Biochemist: The target is a DUF98 domain-containing protein.

Target sequence: MSPPWRVMLLSDGSVTRHLQILSGLDIEVDCLSMRRLSDAELAEAHDRLPDVSLIDGPVVERQVVLRRTCRSKQALVYAASWWNADKVDTYLRDRSKPIWASLSEERLELHRQLCEVRYGRSPELEAAELLGHPGPFWARHYVFYHDGAPLTVIYEVFSTALADYLGPVFAGDGRGGGGGV

Starting minibinder: MRKMRLVYVQNPDEDRETPRIVVLDDFLELAHDDHGFLWESLDVVSVRQKDGTLYIRADFDLDADDEEARKAFEAFAAEFEEEPNPKIIIEE

Computed backbone of the complex, before any changes:
Amino acid sequence: MSPPWRVMLLSDGSVTRHLQILSGLDIEVDCLSMRRLSDAELAEAHDRLPDVSLIDGPVVERQVVLRRTCRSKQALVYAASWWNADKVDTYLRDRSKPIWASLSEERLELHRQLCEVRYGRSPELEAAELLGHPGPFWARHYVFYHDGAPLTVIYEVFSTALADYLGPVFAGDGRGGGGGV
Amino acid sequence: MRKMRLVYVQNPDEDRETPRIVVLDDFLELAHDDHGFLWESLDVVSVRQKDGTLYIRADFDLDADDEEARKAFEAFAAEFEEEPNPKIIIEE
């Protein structure tokens, strides 16, 4: 994997801000859904991503696509997040804002814990249509903590279109893990 | 039809944190460069970390009842014999 991809996947910063810096363009948050999960839907979410069980019910699931604005509006990242319903109106006042921007306005002291990094097709297949590219994709999930308690769980799938900014996922094909440093 | 999964655990040193991406990237490089049959059948691979311990899971769209697929999988799994506690799981 090339060094720019490692920075994107492992960094502590806002994905939206990184995309703005890389592209030189504004990034649009396209909110696909924001809804309260039924008991059956929550059980399914727990099976697919066990860390979602850290979020006390009732649970709201938010799904977005991050798009660049000035041209094709290319989808770059799919993101899903899970929130306690009573907290969602407090911390996500504007559904068109990135999570990081909304949390920064509240001046919260946050601790981010990266839980898992993934590469493949099976759990990302649903994102493939939304991103306009087939897999395989890199994906990750992490938990934001506030005052020692879980605030939200975030799952992100990274489009192969990001190679336009980061270079190829497997730099040079003859060299695994990218160029070094 | 029974699909194949590799699961193993990597225990880091007491005072060391291994970046998840390096472990996953080394896994993908080995599969891509040396085990092309498995690379083409790779469904998903993940690294999760808990208390400094890394948990690697790789799912392959390979039929465990296919002798050639099983041999290829076993050859790849043998690359991890020196890692702690490799486990091969066969699913339906």

The structures and binding effects we discuss, however plausible, are computed rather than measured.

How would you characterise the impact of the binder substitutions Asp43Glu and Arg48Asn on the bound state?

Structural biologist: It is predicted to be greatly destabilised. In the starting binder's second strand, Asp43 pairs backbones with target Arg121 and hydrogen-bonds to Ser122, while binder Arg48 rests against target Glu116. The variant cannot be placed reliably, so the cause is unclear.

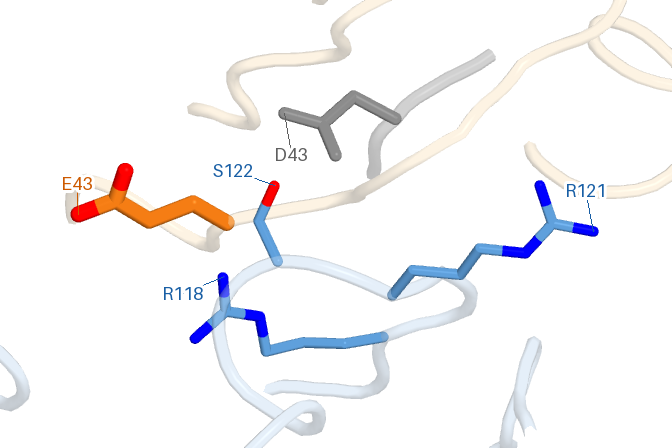
Asp43Glu overlaid on the earlier pose, with the old side chain gray, the new one orange and target Arg118, Arg121 and Ser122 blue. Each close-up shows one of several predicted models, with close polar atoms joined by dashes; the text goes by what most predictions agree on, which may be fewer bonds.

Biochemist: I need a binder at least as good as the running best, still the starting design. Does Asp25Val with Trp39Gln clear that bar?

Structural biologist: No, its predicted binding falls short. In the binder's first helix, Val25 still touches target Met1 but cannot make aspartate's hydrogen bond to its backbone. In the second helix, Gln39 loses tryptophan's contact with target Phe170. Either loss could matter.

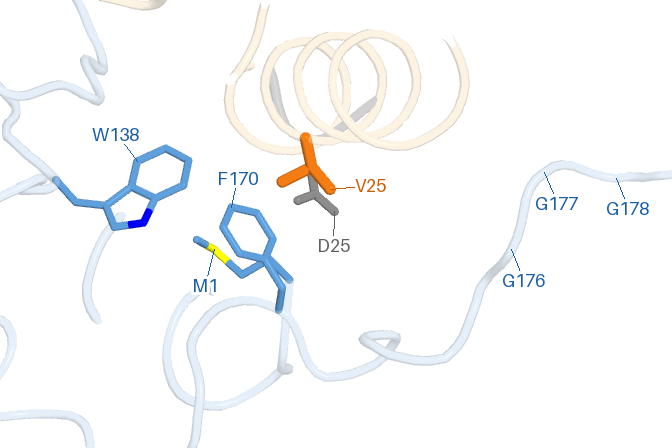
Asp25Val, with target Met1, Trp138 and Phe170.

Biochemist: Does the Ile21Gln, Asp25Gly and His32Tyr variant bind more tightly than the running best?

Structural biologist: No, modelled binding is weaker. In the first helix, binder Ile21 nestles among target Met1, Arg6, Leu10 and Trp138; glutamine keeps only Leu10. Binder Gly25 loses the hydrogen bond to target Met1, and the pose shifts. Binder Tyr32 gains target Phe170, apparently too little to compensate.

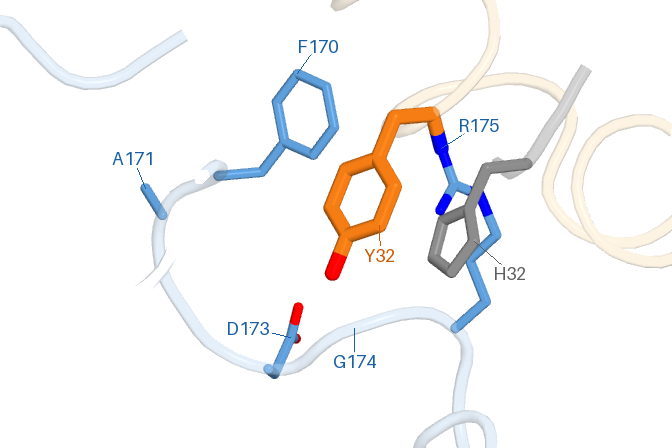
His32Tyr, with target Phe170 and Asp173.

Biochemist: True or false: Arg20Met with Glu29Leu would cost the binder some binding.

Structural biologist: False; it is predicted to gain binding. In the first helix, Met20 trades arginine's hydrogen bond to the target's Leu114 backbone for packing against Leu114 and Glu116. Binder Leu29 settles against target Arg175, which glutamate only grazes, and binder Ile21 gains target Val117. Added nonpolar contact plausibly helps, and both substitutions are carried forward.

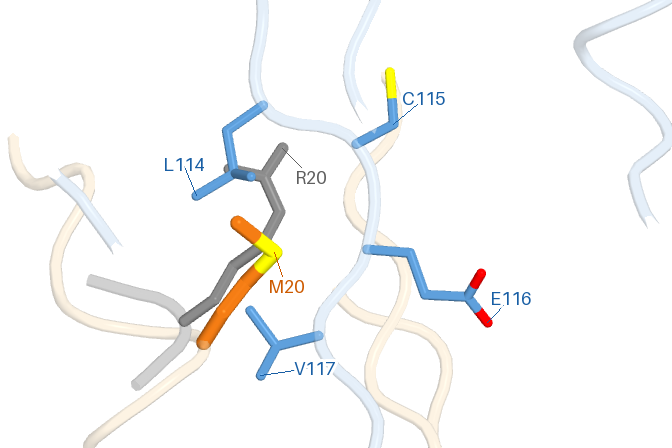
Arg20Met, with target Leu114 through Val117.

Biochemist: What do Ile21Val and Asp63Gln do to the bound state?

Structural biologist: They strongly destabilise it in the prediction, leaving no dependable pose. Binder Ile21 now touches target Met1, Leu9, Leu10 and Val117, whereas Asp63, in a binder loop, has no lasting contact. Valine may underfill that patch, though it isn't tested alone.

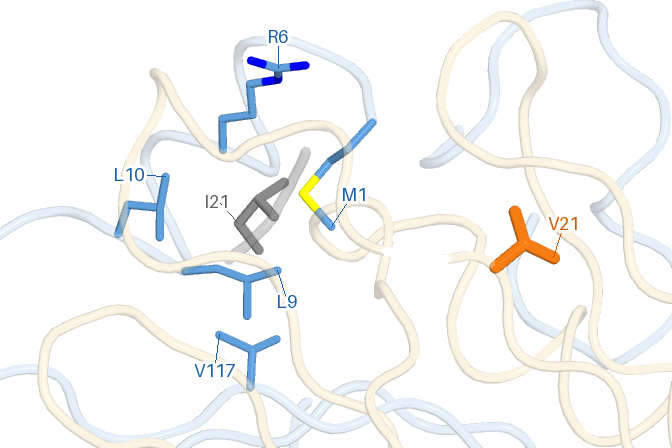
Ile21Val overlaid on the earlier pose, with target Met1, Leu9, Leu10 and Val117.

Biochemist: Is the Val22Asp, Asp43Glu and Val44Ser variant at least as good as the running best?

Structural biologist: Yes, and it is predicted to surpass it. Binder Val22 only brushes target Arg6, but Asp22 forms a salt bridge with it. Binder Asp25 adds another, and Thr18, in a binder loop, adds a hydrogen bond. On the strand, Glu43 keeps the backbone pairing with target Arg121, though it and binder Ser44 give up contact with target Ser122.

The polar cluster around target Arg6 is the likeliest source of the gain, and all three substitutions are carried forward. Since Asp43Glu is tolerated here, suspicion for the first variant leans toward Arg48Asn.

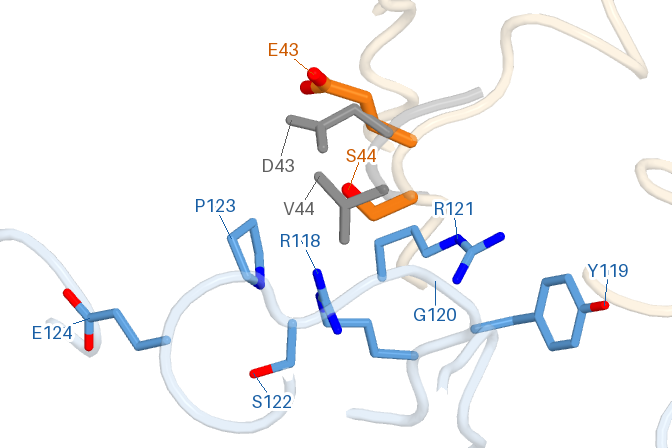
Asp43Glu and Val44Ser, with target Arg118 through Glu124.

Biochemist: Do Ile21Tyr, Ser46Trp and Arg48Asp tighten binding over the new running best?

Structural biologist: No, computed binding is far weaker. Binder Tyr21 loses target Met1 and Val117, and binder Trp46 loses serine's hydrogen bond to target Glu116. Binder Asp48 puts a negative charge beside that glutamate, which is probably unfavourable.

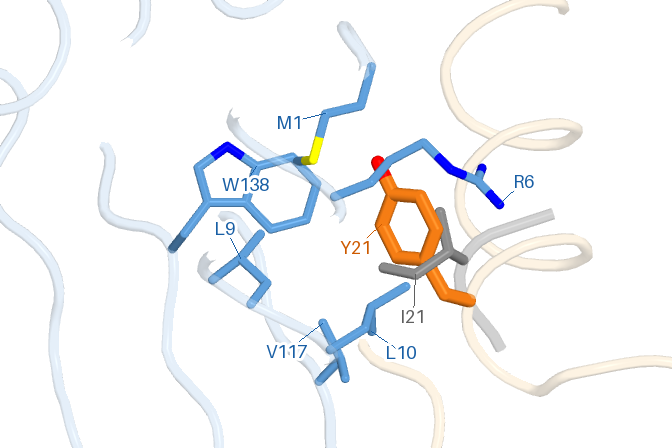
Ile21Tyr, with target Met1, Arg6, Leu10 and Val117.

Biochemist: True or false: Leu24Val, Leu28Val and Val47Asn would cost binding.

Structural biologist: True, the predicted loss is large, and no trustworthy pose emerges. Binder Leu24 normally covers target Val117 and Trp138, and binder Leu28 covers target Tyr119, Trp138 and Phe170. Valine is shorter and less suited to helices, while asparagine may weaken the strand where binder Val47 pairs with target Val117.

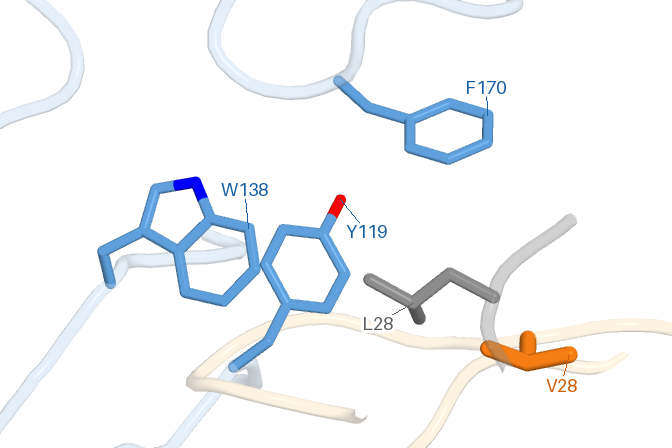
Leu28Val overlaid on the earlier pose, with target Tyr119, Trp138 and Phe170.

Biochemist: How do Leu29Phe, Ser46Gly and Val47Ala affect the bound state?

Structural biologist: It is modelled as much less stable. Binder Phe29 leaves target Phe170, where the leucine now sits, and binder Gly46 loses the hydrogen bond to target Glu116. Binder Ala47 keeps its backbone pairing, but glycine and alanine probably make a floppier strand.

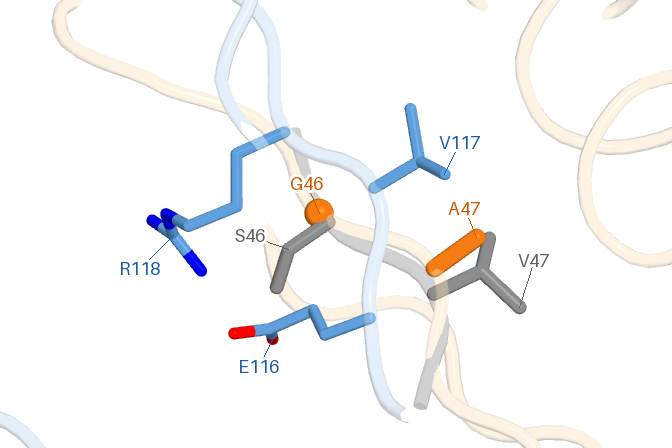
Ser46Gly and Val47Ala, with target Glu116, Val117 and Arg118.

Biochemist: Does Ile21Lys with Ser44Tyr measure up to the running best?

Structural biologist: No, it is predicted to fall far short, with no credible placement. Lysine would bring charge into the largely nonpolar patch around binder Ile21, near target Arg6. Tyrosine adds bulk where binder Ser44 skims target Arg118 through Gly120. Either might be responsible.

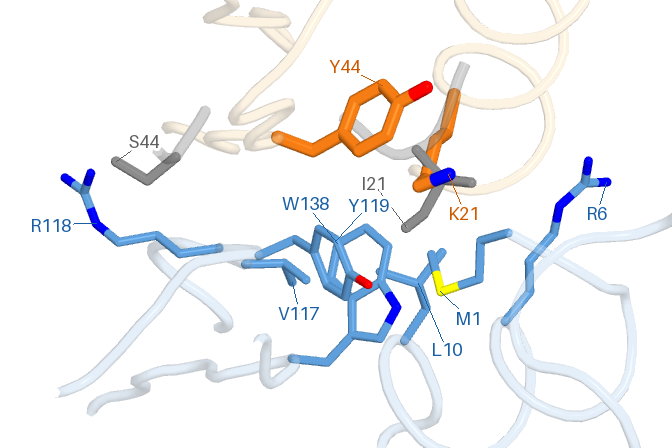
Ile21Lys and Ser44Tyr, with target Arg6, Leu10, Arg118 and Tyr119.

Biochemist: Does the Asp22Lys, Ser44His and Arg48Phe variant bind more tightly?

Structural biologist: No, expected binding is much weaker. Binder His44 gains a hydrogen bond to target Arg118, and binder Phe48 still meets target Glu116. But target Arg6 loses its links to binder positions 22 and 18, plausibly because lysine repels the arginine that aspartate attracts.

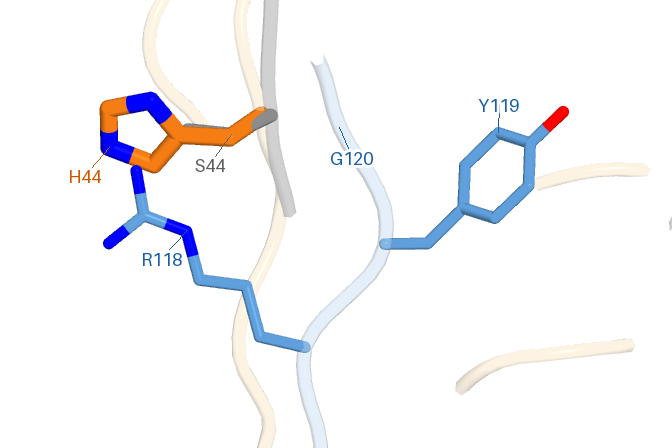
Ser44His, with target Arg118, Tyr119 and Gly120.

Biochemist: True or false: Asp22Gln, Leu24Trp and Val45Leu would sacrifice some binding.

Structural biologist: True, a great deal by prediction. The binder's neutral Gln22 loses the salt bridge to target Arg6, although binder Leu45 keeps the backbone pairing with target Tyr119. Binder Trp24 retains leucine's partners and adds target Met1, but the pose shifts, perhaps to accommodate its bulk.

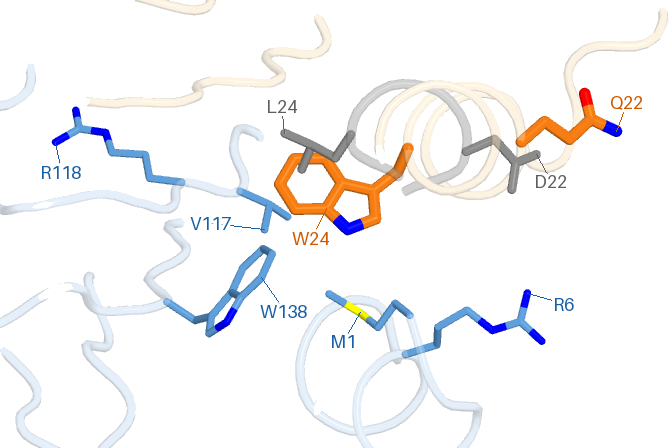
Leu24Trp and Asp22Gln, with target Met1, Arg6, Val117 and Trp138.

Biochemist: What is the impact of Leu28Ile and Val45Glu on the bound state?

Structural biologist: The computed complex is severely destabilised. Binder Ile28 keeps the same aromatic partners. Binder Glu45 forms a salt bridge with target Arg118, but sits near the target's like-charged Glu116 and loses the backbone pairing with Tyr119 as the binder moves. I suspect that broken pairing outweighs the new bridge.

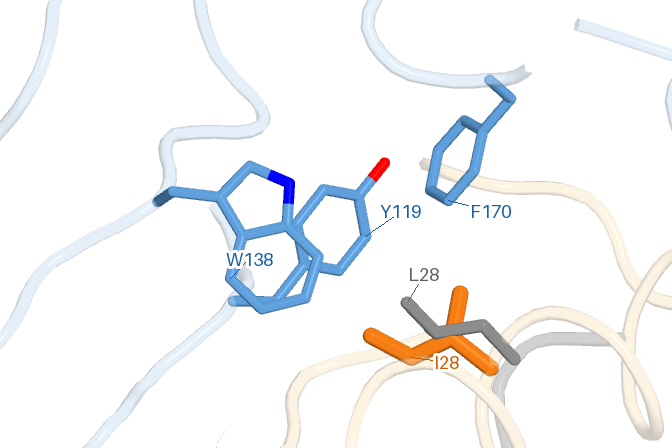
Leu28Ile, with target Tyr119, Trp138 and Phe170.

Biochemist: Does Ile21Phe with Val45Phe clear the bar set by the running best?

Structural biologist: No, it falls short in the prediction. Binder Phe45 adds packing against target Tyr119 and Trp138, but binder Phe21 holds only target Leu10. The binder repositions, and its Asp22 parts from target Arg6. The rings may be too large for the earlier fit.

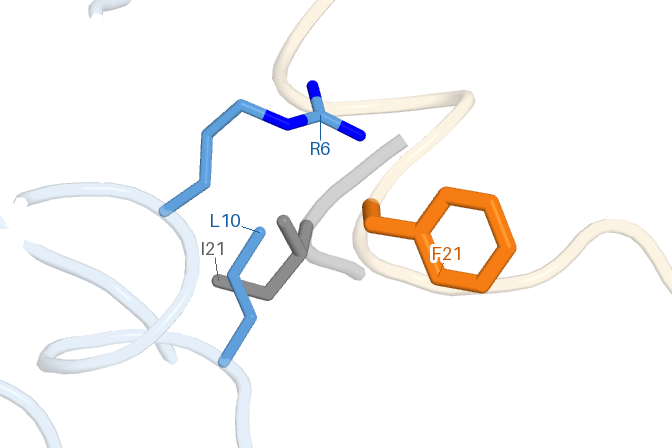
Ile21Phe, with the old binder overlaid on the new pose, beside target Arg6 and Leu10.

Biochemist: Is binding tighter with Leu28Pro and Gln49Tyr?

Structural biologist: No, it is predicted to be far weaker. Binder Tyr49 preserves the backbone pairing with target Cys115, but binder Pro28 loses target Tyr119 and Trp138, keeping only Phe170. Proline lacks a backbone amide hydrogen, so it probably distorts the helix too.

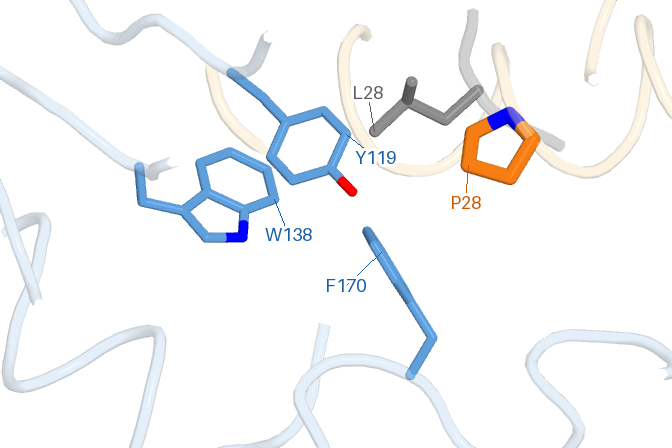
Leu28Pro, with target Tyr119, Trp138 and Phe170.

Biochemist: True or false: combining Ile21Phe, Leu28Pro and Ser46Ala would cost binding.

Structural biologist: True; predicted binding drops sharply, and the pose is too uncertain to read. Plausibly the ring and proline disturb the helix's nonpolar face, while alanine lacks the hydroxyl that bonds to target Glu116.

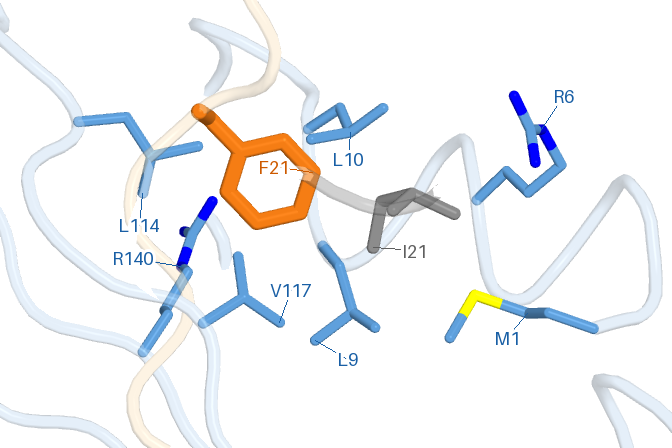
Ile21Phe overlaid on the earlier pose, with target Met1, Arg6, Leu10 and Val117.

Biochemist: How does the bound state respond to Leu24Val and Val45Gln?

Structural biologist: It is heavily destabilised in the model. The binder shifts, its Val24 losing target Val117 and Trp138, and its Gln45 no longer pairing with target Tyr119. Helix and strand both lose a foothold, so I can't blame either substitution alone.

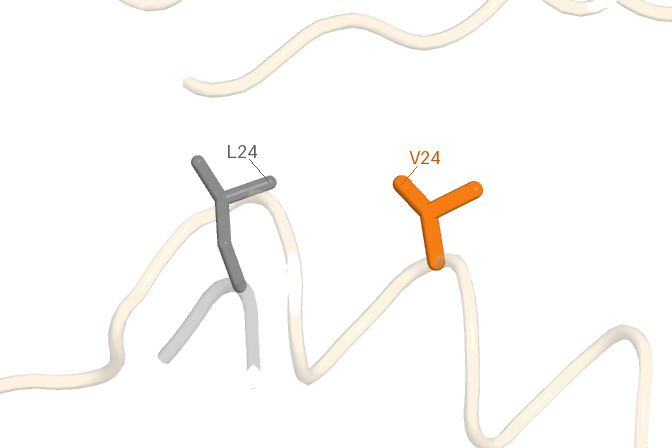
Leu24Val, with the old binder overlaid on the new pose and no target residue near enough to draw.

Biochemist: Does the Leu24Pro, Leu28Met and Leu29Phe variant at least match the running best?

Structural biologist: No, its computed binding falls far below. In an altered pose, binder Pro24 and Phe29 make no sustained contact, and binder Met28 keeps only target Phe170 of leucine's aromatic partners. Proline may disrupt the helix that presents all three.

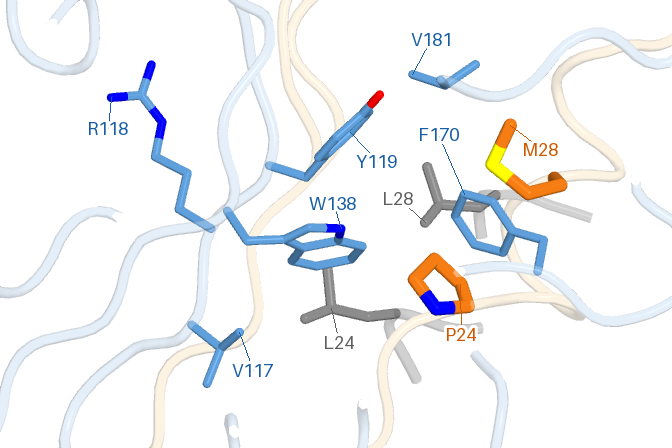
Leu28Met and Leu24Pro, with target Val117, Tyr119, Trp138 and Phe170.

Biochemist: Which design is best overall?

Structural biologist: The one carrying Arg20Met, Val22Asp, Glu29Leu, Asp43Glu and Val44Ser. It is predicted to bind far better than the start, with a confidently modelled interface.

Final sequence: MRKMRLVYVQNPDEDRETPMIDVLDDFLLLAHDDHGFLWESLESVSVRQKDGTLYIRADFDLDADDEEARKAFEAFAAEFEEEPNPKIIIEE

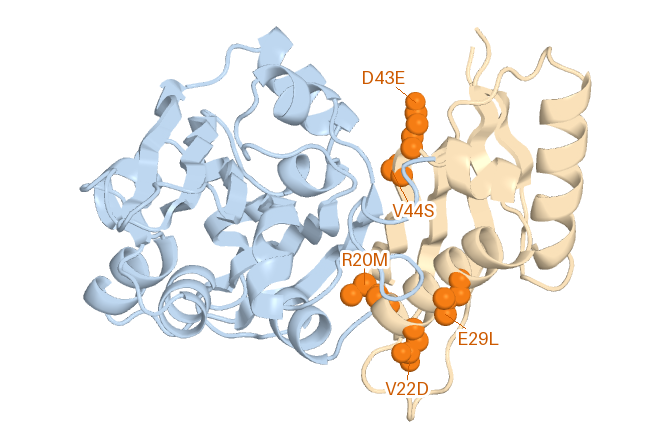
The final complex, with the target pale blue, the binder pale orange and side chains that differ from the start as orange spheres.

Biochemist: What does this target want from a binder?

Structural biologist: The predictions favour a nonpolar helix face beside a paired strand. On the binder's helix, that means isoleucine at 21 against target Met1, Leu10 and Val117, and leucines at 24 and 28 around target Trp138. Binder Met20 extends the face to target Leu114, while binder Leu29, His32 and Trp39 gather around target Phe170. Aspartates at 22 and 25, helped by binder Thr18, hold target Arg6.

The binder's strand positions 43, 45, 47 and 49 pair backbones with target Arg121, Tyr119, Val117 and Cys115. The favoured design keeps strand-friendly valines at 45 and 47, with its Ser46 and Arg48 beside target Glu116.

Because substitutions come in groups, individual effects remain inferences. Still, the predictions argue against resizing binder positions 21 and 24, making 21 or 45 polar, removing the acids facing target Arg6, and putting proline in the helix or glycine in the strand.